Substitutions in a minibinder against a Kribbella CdiI protein

The target is a CdiI immunity protein domain-containing protein from Kribbella.

Target sequence, possibly a single domain: MTEEIHVSYSGEYWLKHSDAPFATFLAVVQSHLHSEADPDNFAALKRRAQSDRPDDAELQTFRSELSRLLAGDREGLPSDAIGLAADGDDWSTDDEFLLWLWQQLYPNEPVPSGQ

Starting binder: PSPEELAAALKRARNRAGYYTHLFYKKQRENGGDPELEELFERNLARFEEYLEQGNLEKAREMVEILKAIAAQ

Co-folded model of the target and the binder:
Amino acid sequence: MTEEIHVSYSGEYWLKHSDAPFATFLAVVQSHLHSEADPDNFAALKRRAQSDRPDDAELQTFRSELSRLLAGDREGLPSDAIGLAADGDDWSTDDEFLLWLWQQLYPNEPVPSGQ
Amino acid sequence: PSPEELAAALKRARNRAGYYTHLFYKKQRENGGDPELEELFERNLARFEEYLEQGNLEKAREMVEILKAIAAQ
Repeated sequence: MTEEIHVSYSGEYWLKHSDAPFATFLAVVQSHLHSEADPDNFAALKRRAQSDRPDDAELQTFRSELSRLLAGDREGLPSDAIGLAADGDDWSTDDEFLLWLWQQLYPNEPVPSGQ
Repeated sequence: PSPEELAAALKRARNRAGYYTHLFYKKQRENGGDPELEELFERNLARFEEYLEQGNLEKAREMVEILKAIAAQ
């Protein structure tokens, strides 16, 4: 029973449910950074972020959710959800990943963290 | 492989399966849902999870390819 509640339930709920907390953030991260995603997708995400179109509703929600995460609002987010979405990249903590991601996507904007 | 390398590879297989799980359910929502296809996906996901519990990396990787193929439908 490797699919015990502690692993598959906590970090994987959003995989099947679009109403999970931070679902847009997790989906965009997975579809653009995950090792299974098209290798061109991260460059495409950077272009979407830098164009900053107000009518790109998915990316506006993504930016808002990323801002909340960097500001420390993680309510409802399972501790392993970000690592599962990003596919366990070279960052030792979620905070390192989130900061790196902001700096890649919004390099001319202050980091939304109290510091 | 070392025990650490095996654990990391099993975790990556789980992350890969998660990619196709999200893709599958996104497409089901967009297409109105096909309960027979969902049952097929869930049956294979359960088998993937059994192989993961057993530490059977080769079979877990084979199941990822099956989940990918179902999600591509």

All structures and outcomes here are computed predictions, and none has been tested by experiment.

Variant 1. Problem: Gly18, in the binder's first helix, only grazes the target's Leu15 and Gln30. What does serine in place of Gly18 do?

Solution: The modelled interface deteriorates, so the starting design remains the incumbent, the best so far. Serine rests against Leu15 and hydrogen-bonds to Gln30, but that bond may not repay the cost of burying a polar hydroxyl beside a leucine.

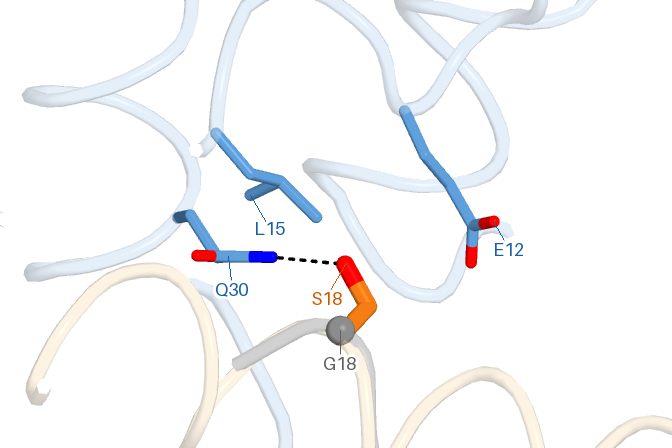
Serine in place of Gly18 near the target's Glu12, Leu15 and Gln30, with the old side chain gray, the new one orange and target residues blue. In every panel, a dashed line is a polar contact in that particular model; a bond that most other predictions lack is treated as absent in the text.

Variant 2. Problem: Arg14, in the first helix, lies against the target's Ser8 and forms a salt bridge with its Glu12. How does alanine in place of Arg14 fare?

Solution: The modelled interface deteriorates sharply. Alanine merely brushes the target's Tyr9, and the binder moves, losing among other contacts the hydrogen bond from its Asn15 to the target's Asp87. New contacts form elsewhere, but the long, positive side chain seems needed to hold the helix in position.

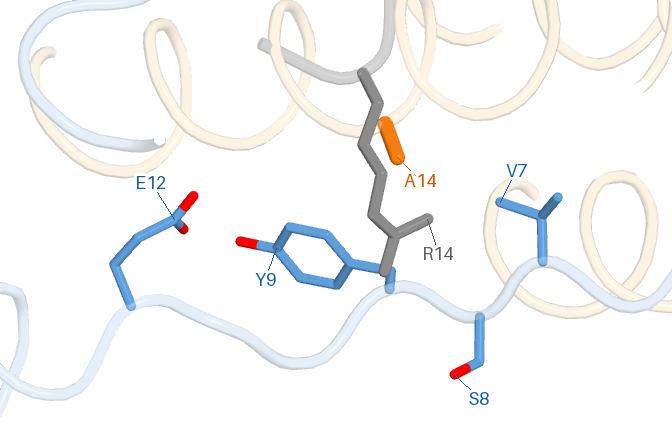
Alanine in place of Arg14, with the target's Val7, Ser8, Tyr9 and Glu12.

Variant 3. Problem: The binder's Arg16, also in the first helix, leans on the target's Glu36 and forms a salt bridge with it. What follows from glutamate in place of Arg16?

Solution: A large deterioration follows, and the modelled binder has no reliable placement. Reversing the charge probably turns attraction to Glu36 into repulsion.

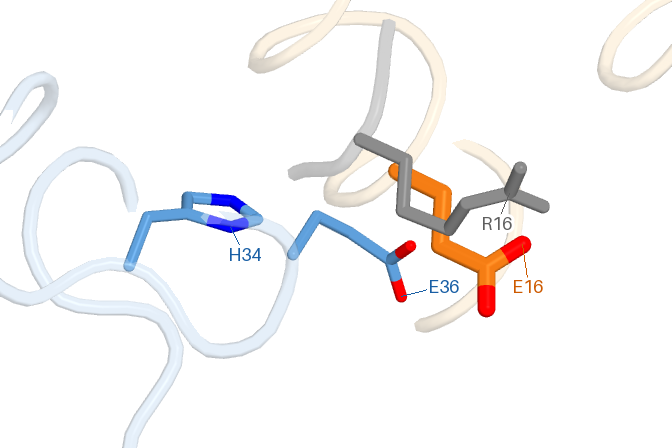
Glutamate in place of Arg16, with the target's His34 and Glu36.

Variant 4. Problem: One helical turn along, the binder's Tyr20 lies against the same Glu36 and hydrogen-bonds to it. What is the effect of leucine in place of Tyr20?

Solution: The modelled interface deteriorates greatly. Leucine makes no lasting contact with the target, the binder shifts, and its Arg29 loses a hydrogen bond to the backbone of the target's Lys16. A carboxylate is likely a poor partner for a shorter, purely hydrocarbon side chain.

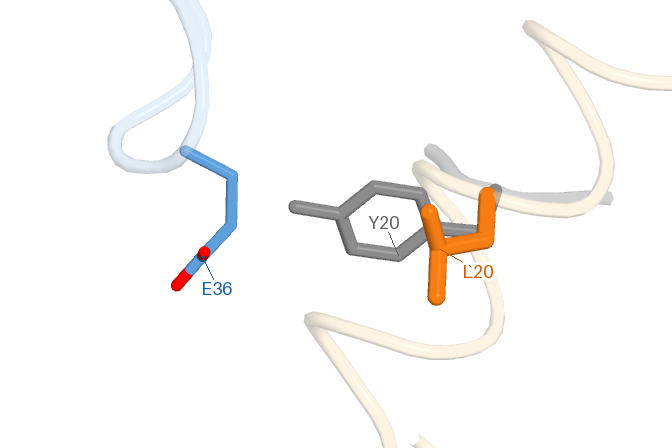
Leucine in place of Tyr20, with the target's Glu36.

Variant 5. Problem: His22, in the first helix, nestles against the target's Trp14, Leu15 and Ala27 and hydrogen-bonds to its Gln30. What happens with glycine in place of His22?

Solution: Here the modelled interface deteriorates. Glycine keeps only faint contact with Leu15 and Gln30, and the binder settles differently. Removing the ring presumably leaves a largely nonpolar patch uncovered, and glycine may also loosen the helix.

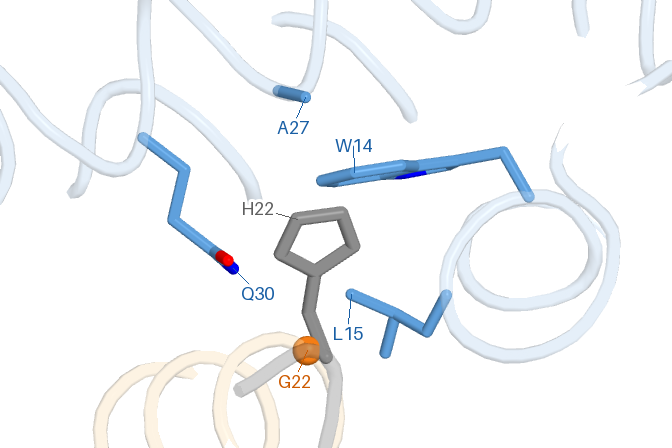
Glycine in place of His22, with the target's Trp14, Leu15, Ala27 and Gln30.

Variant 6. Problem: The incumbent's Tyr20 offers both its ring and a hydrogen bond to the target's Glu36. How does isoleucine in place of Tyr20 compare?

Solution: The modelled interface deteriorates severely, leaving the binder's position uncertain. Like leucine, isoleucine cannot hydrogen-bond through its side chain, which may explain their similar outcomes.

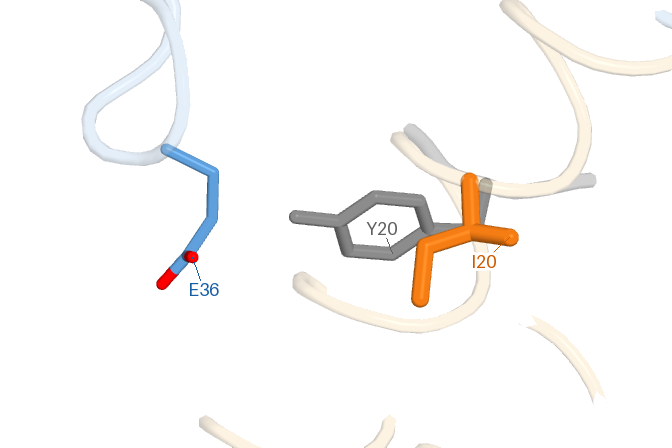
Isoleucine in place of Tyr20, with the target's Glu36.

Variant 7. Problem: Tyr19, in the first helix, sits against the target's Gln30 and the loop residues His34, Glu36 and Ala37. What comes of alanine in place of Tyr19?

Solution: The modelled interface deteriorates drastically, and no trustworthy arrangement of the complex emerges. A methyl group cannot span the surface that the ring covers, suggesting that this tyrosine is an anchor.

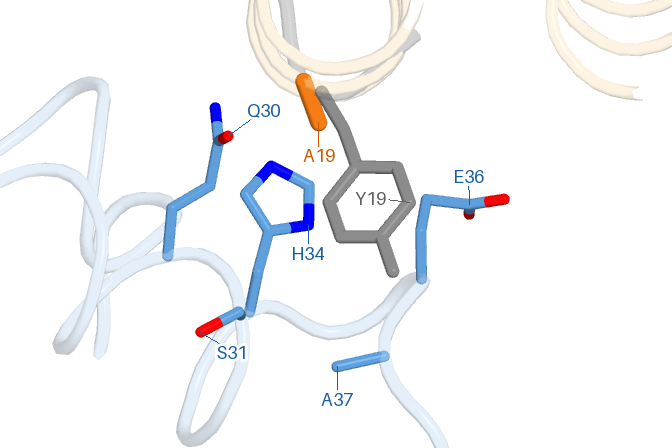
Alanine in place of Tyr19, overlaid on the incumbent's pose, with the target's Gln30, Ser31, His34, Glu36 and Ala37.

Variant 8. Problem: The binder's Asn15, in the first helix, touches the target's Leu84 and Asp87, hydrogen-bonds to Asp87, and bonds through its backbone to the target's His34. What does arginine in place of Asn15 do?

Solution: The modelled interface holds about level, and the incumbent stays. Arginine keeps the packing and the His34 bond, forms salt bridges with the target's Asp87 and Asp89, and hydrogen-bonds to its Gly83 backbone. The binder's Arg14 also pairs with the target's Asp80. The cost of desolvating and ordering a flexible, charged side chain may cancel these gains.

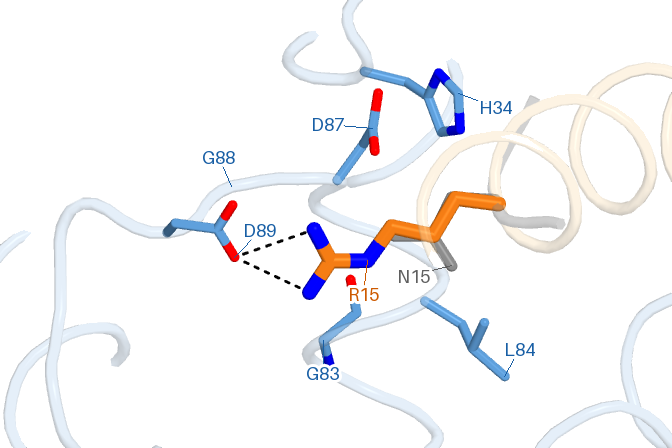
Arginine in place of Asn15, with the target's His34, Gly83, Leu84, Asp87 and Asp89.

Variant 9. Problem: Leu52, in the binder's second helix, has no persistent contact with the target. What is the effect of valine in place of Leu52?

Solution: The modelled interface is essentially unchanged, and leucine is retained. Valine does not engage the target either, so this conservative substitution probably has little to act on.

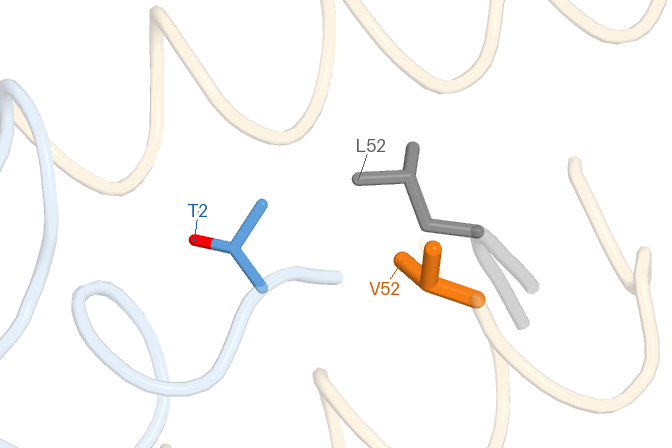
Valine in place of Leu52, with the target's Thr2.

Variant 10. Problem: The binder's Gly18 makes only glancing contact with the target's Leu15 and Gln30. How does alanine in place of Gly18 fare?

Solution: The modelled interface improves, and this variant becomes the incumbent. The new methyl group fits against the target's Leu15 and Leu84. It likely fills a small hydrophobic gap without the burden of serine's hydroxyl, and alanine also favors a helix more than glycine does.

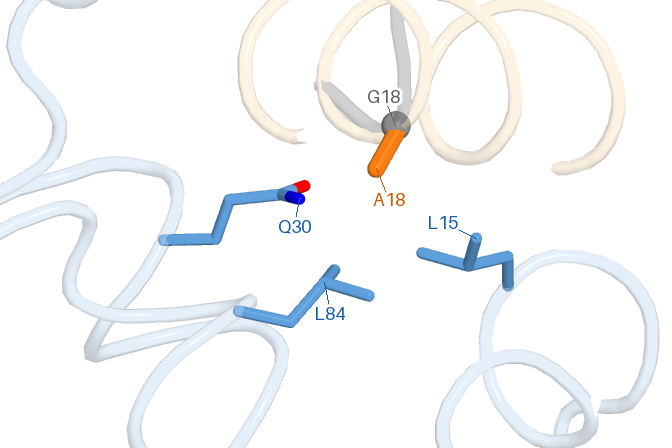
Alanine in place of Gly18, with the target's Leu15, Gln30 and Leu84.

Variant 11. Problem: In the incumbent, now carrying Ala18, Tyr20 still rests on the target's Glu36 and hydrogen-bonds to it. What happens with arginine in place of Tyr20?

Solution: The modelled interface deteriorates, and tyrosine stays. Arginine forms a salt bridge with Glu36 but lacks the ring's packing. Together with the leucine and isoleucine variants, this suggests that the site wants both a hydrogen-bond donor and a broad, rigid surface.

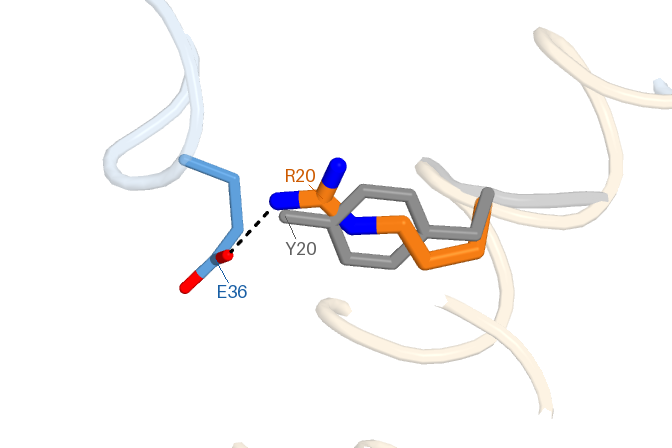
Arginine in place of Tyr20, with the target's Glu36.

Variant 12. Problem: Leu23 belongs to the binder's first helix but has no regular partner on the target. What follows from glutamine in place of Leu23?

Solution: Little changes in the modelled interface, and the substitution is not kept. Glutamine also stays clear of the target, although the binder's Arg14 gains contact with the target's Leu84. Position 23 seems to accept a polar residue because it lies outside the contact surface.

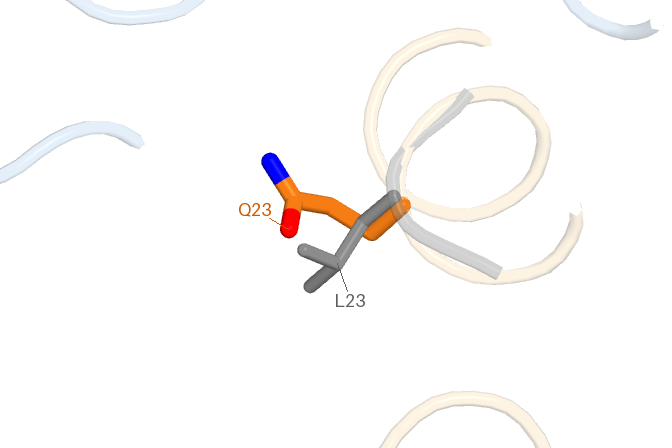
Glutamine in place of Leu23, with no target residue near enough to draw.

Variant 13. Problem: Tyr25, in the first helix, lies along the target's Lys16. What does aspartate in place of Tyr25 do?

Solution: The modelled interface deteriorates steeply. Aspartate keeps contact with Lys16 and adds a salt bridge, but the binder's Ala18 leaves the target's Leu15 and Leu84, and the hydrogen bonds of the binder's Asn15 rearrange. The short side chain may pull the helix out of its seat, forfeiting packing that the charge pair cannot replace.

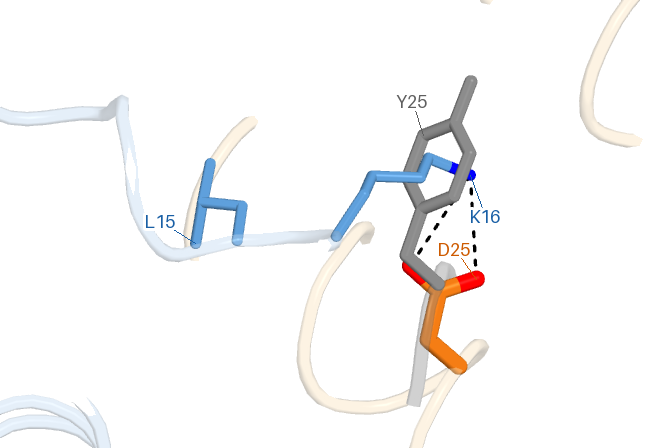
Aspartate in place of Tyr25, with the target's Leu15 and Lys16.

Variant 14. Problem: The binder's Tyr19 lies among the target's Gln30, His34, Glu36 and Ala37. How does glutamine in place of Tyr19 compare?

Solution: There is a large deterioration in the modelled interface. Glutamine touches the target's Ser31 instead, and the binder is repositioned, its Asn15 losing hold of the target's His34 and Asp87. New salt bridges elsewhere do not compensate. A slender polar side chain apparently cannot seat the helix as the ring does.

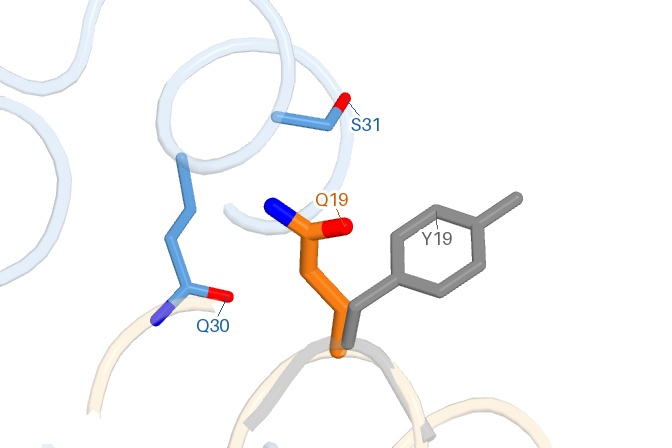
Glutamine in place of Tyr19, with the earlier binder overlaid on the variant's pose and the target's Gln30 and Ser31 drawn.

Variant 15. Problem: Glu49, in the binder's second helix, sits close to the like-charged Glu12 of the target. What comes of tyrosine in place of Glu49?

Solution: The modelled interface improves, making this variant, with Ala18 and Tyr49, the incumbent. Tyrosine lies against Glu12 and hydrogen-bonds to it, while the binder's Arg29 loses contact with the target's Ser18. Relief of repulsion and the new contacts probably both help, though this variant cannot separate them.

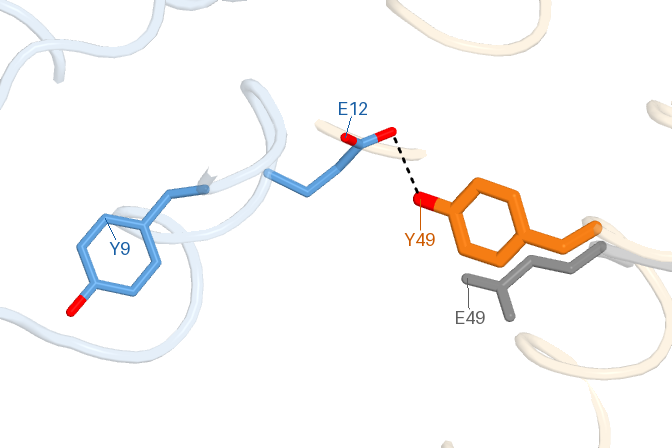
Tyrosine in place of Glu49, with the target's Tyr9 and Glu12.

Variant 16. Problem: The incumbent's Tyr19 still meets the target's Gln30, His34, Glu36 and Ala37. What is the effect of leucine in place of Tyr19?

Solution: The modelled interface deteriorates by a wide margin, so the incumbent stands. Leucine reaches Gln30, His34 and Glu36 but misses Ala37, and the binder's Tyr20 no longer rests against Glu36. As with alanine and glutamine, the likely shortfall is the size and flat shape of the aromatic ring.

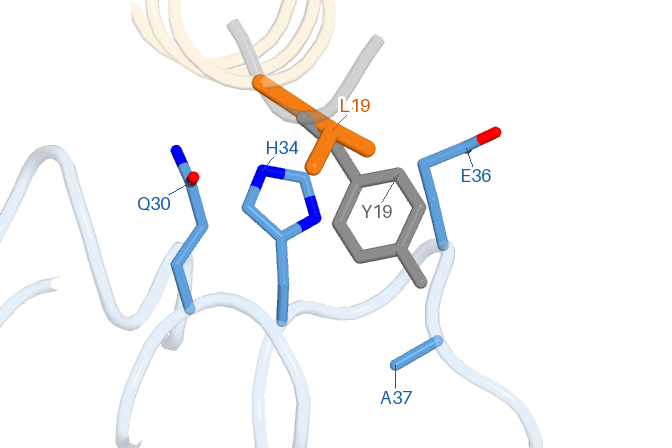
Leucine in place of Tyr19, with the target's Gln30, His34, Glu36 and Ala37.

The best design overall is variant 15, with alanine in place of Gly18 and tyrosine in place of Glu49. Its modelled interface improves on the starting one and is predicted with confidence.

Final binder: PSPEELAAALKRARNRAAYYTHLFYKKQRENGGDPELEELFERNLARFYEYLEQGNLEKAREMVEILKAIAAQ

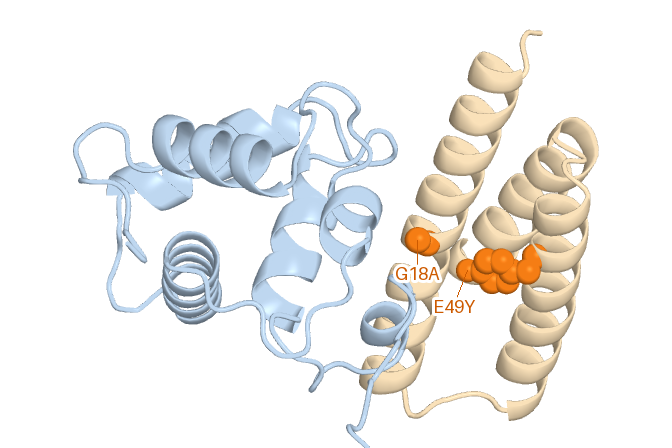
The final complex, with the target pale blue, the binder pale orange and the side chains that differ from the start as orange spheres.

The predictions favor a binder whose first helix carries most of the interface. Its Tyr19 covers the target's Gln30 and the loop around His34, while its Arg16 and Tyr20 share the target's Glu36. At binder position 18, a small nonpolar side chain suits the target's Leu15 and Leu84. The rings of binder His22 and Tyr25 are preferred against the target's Trp14, Leu15 and Lys16.

The target's acidic residues favor positive or hydrogen-bonding partners: binder Arg14 and Tyr49 at Glu12, and asparagine or arginine at binder position 15 beside Asp87. Binder positions 23 and 52 tolerate the substitutions tried.

The predictions argue against placing negative charge beside the target's Glu12 or Glu36, shortening the binder's Arg14, putting a hydroxyl at its position 18, or giving up its interface rings, even in exchange for a salt bridge.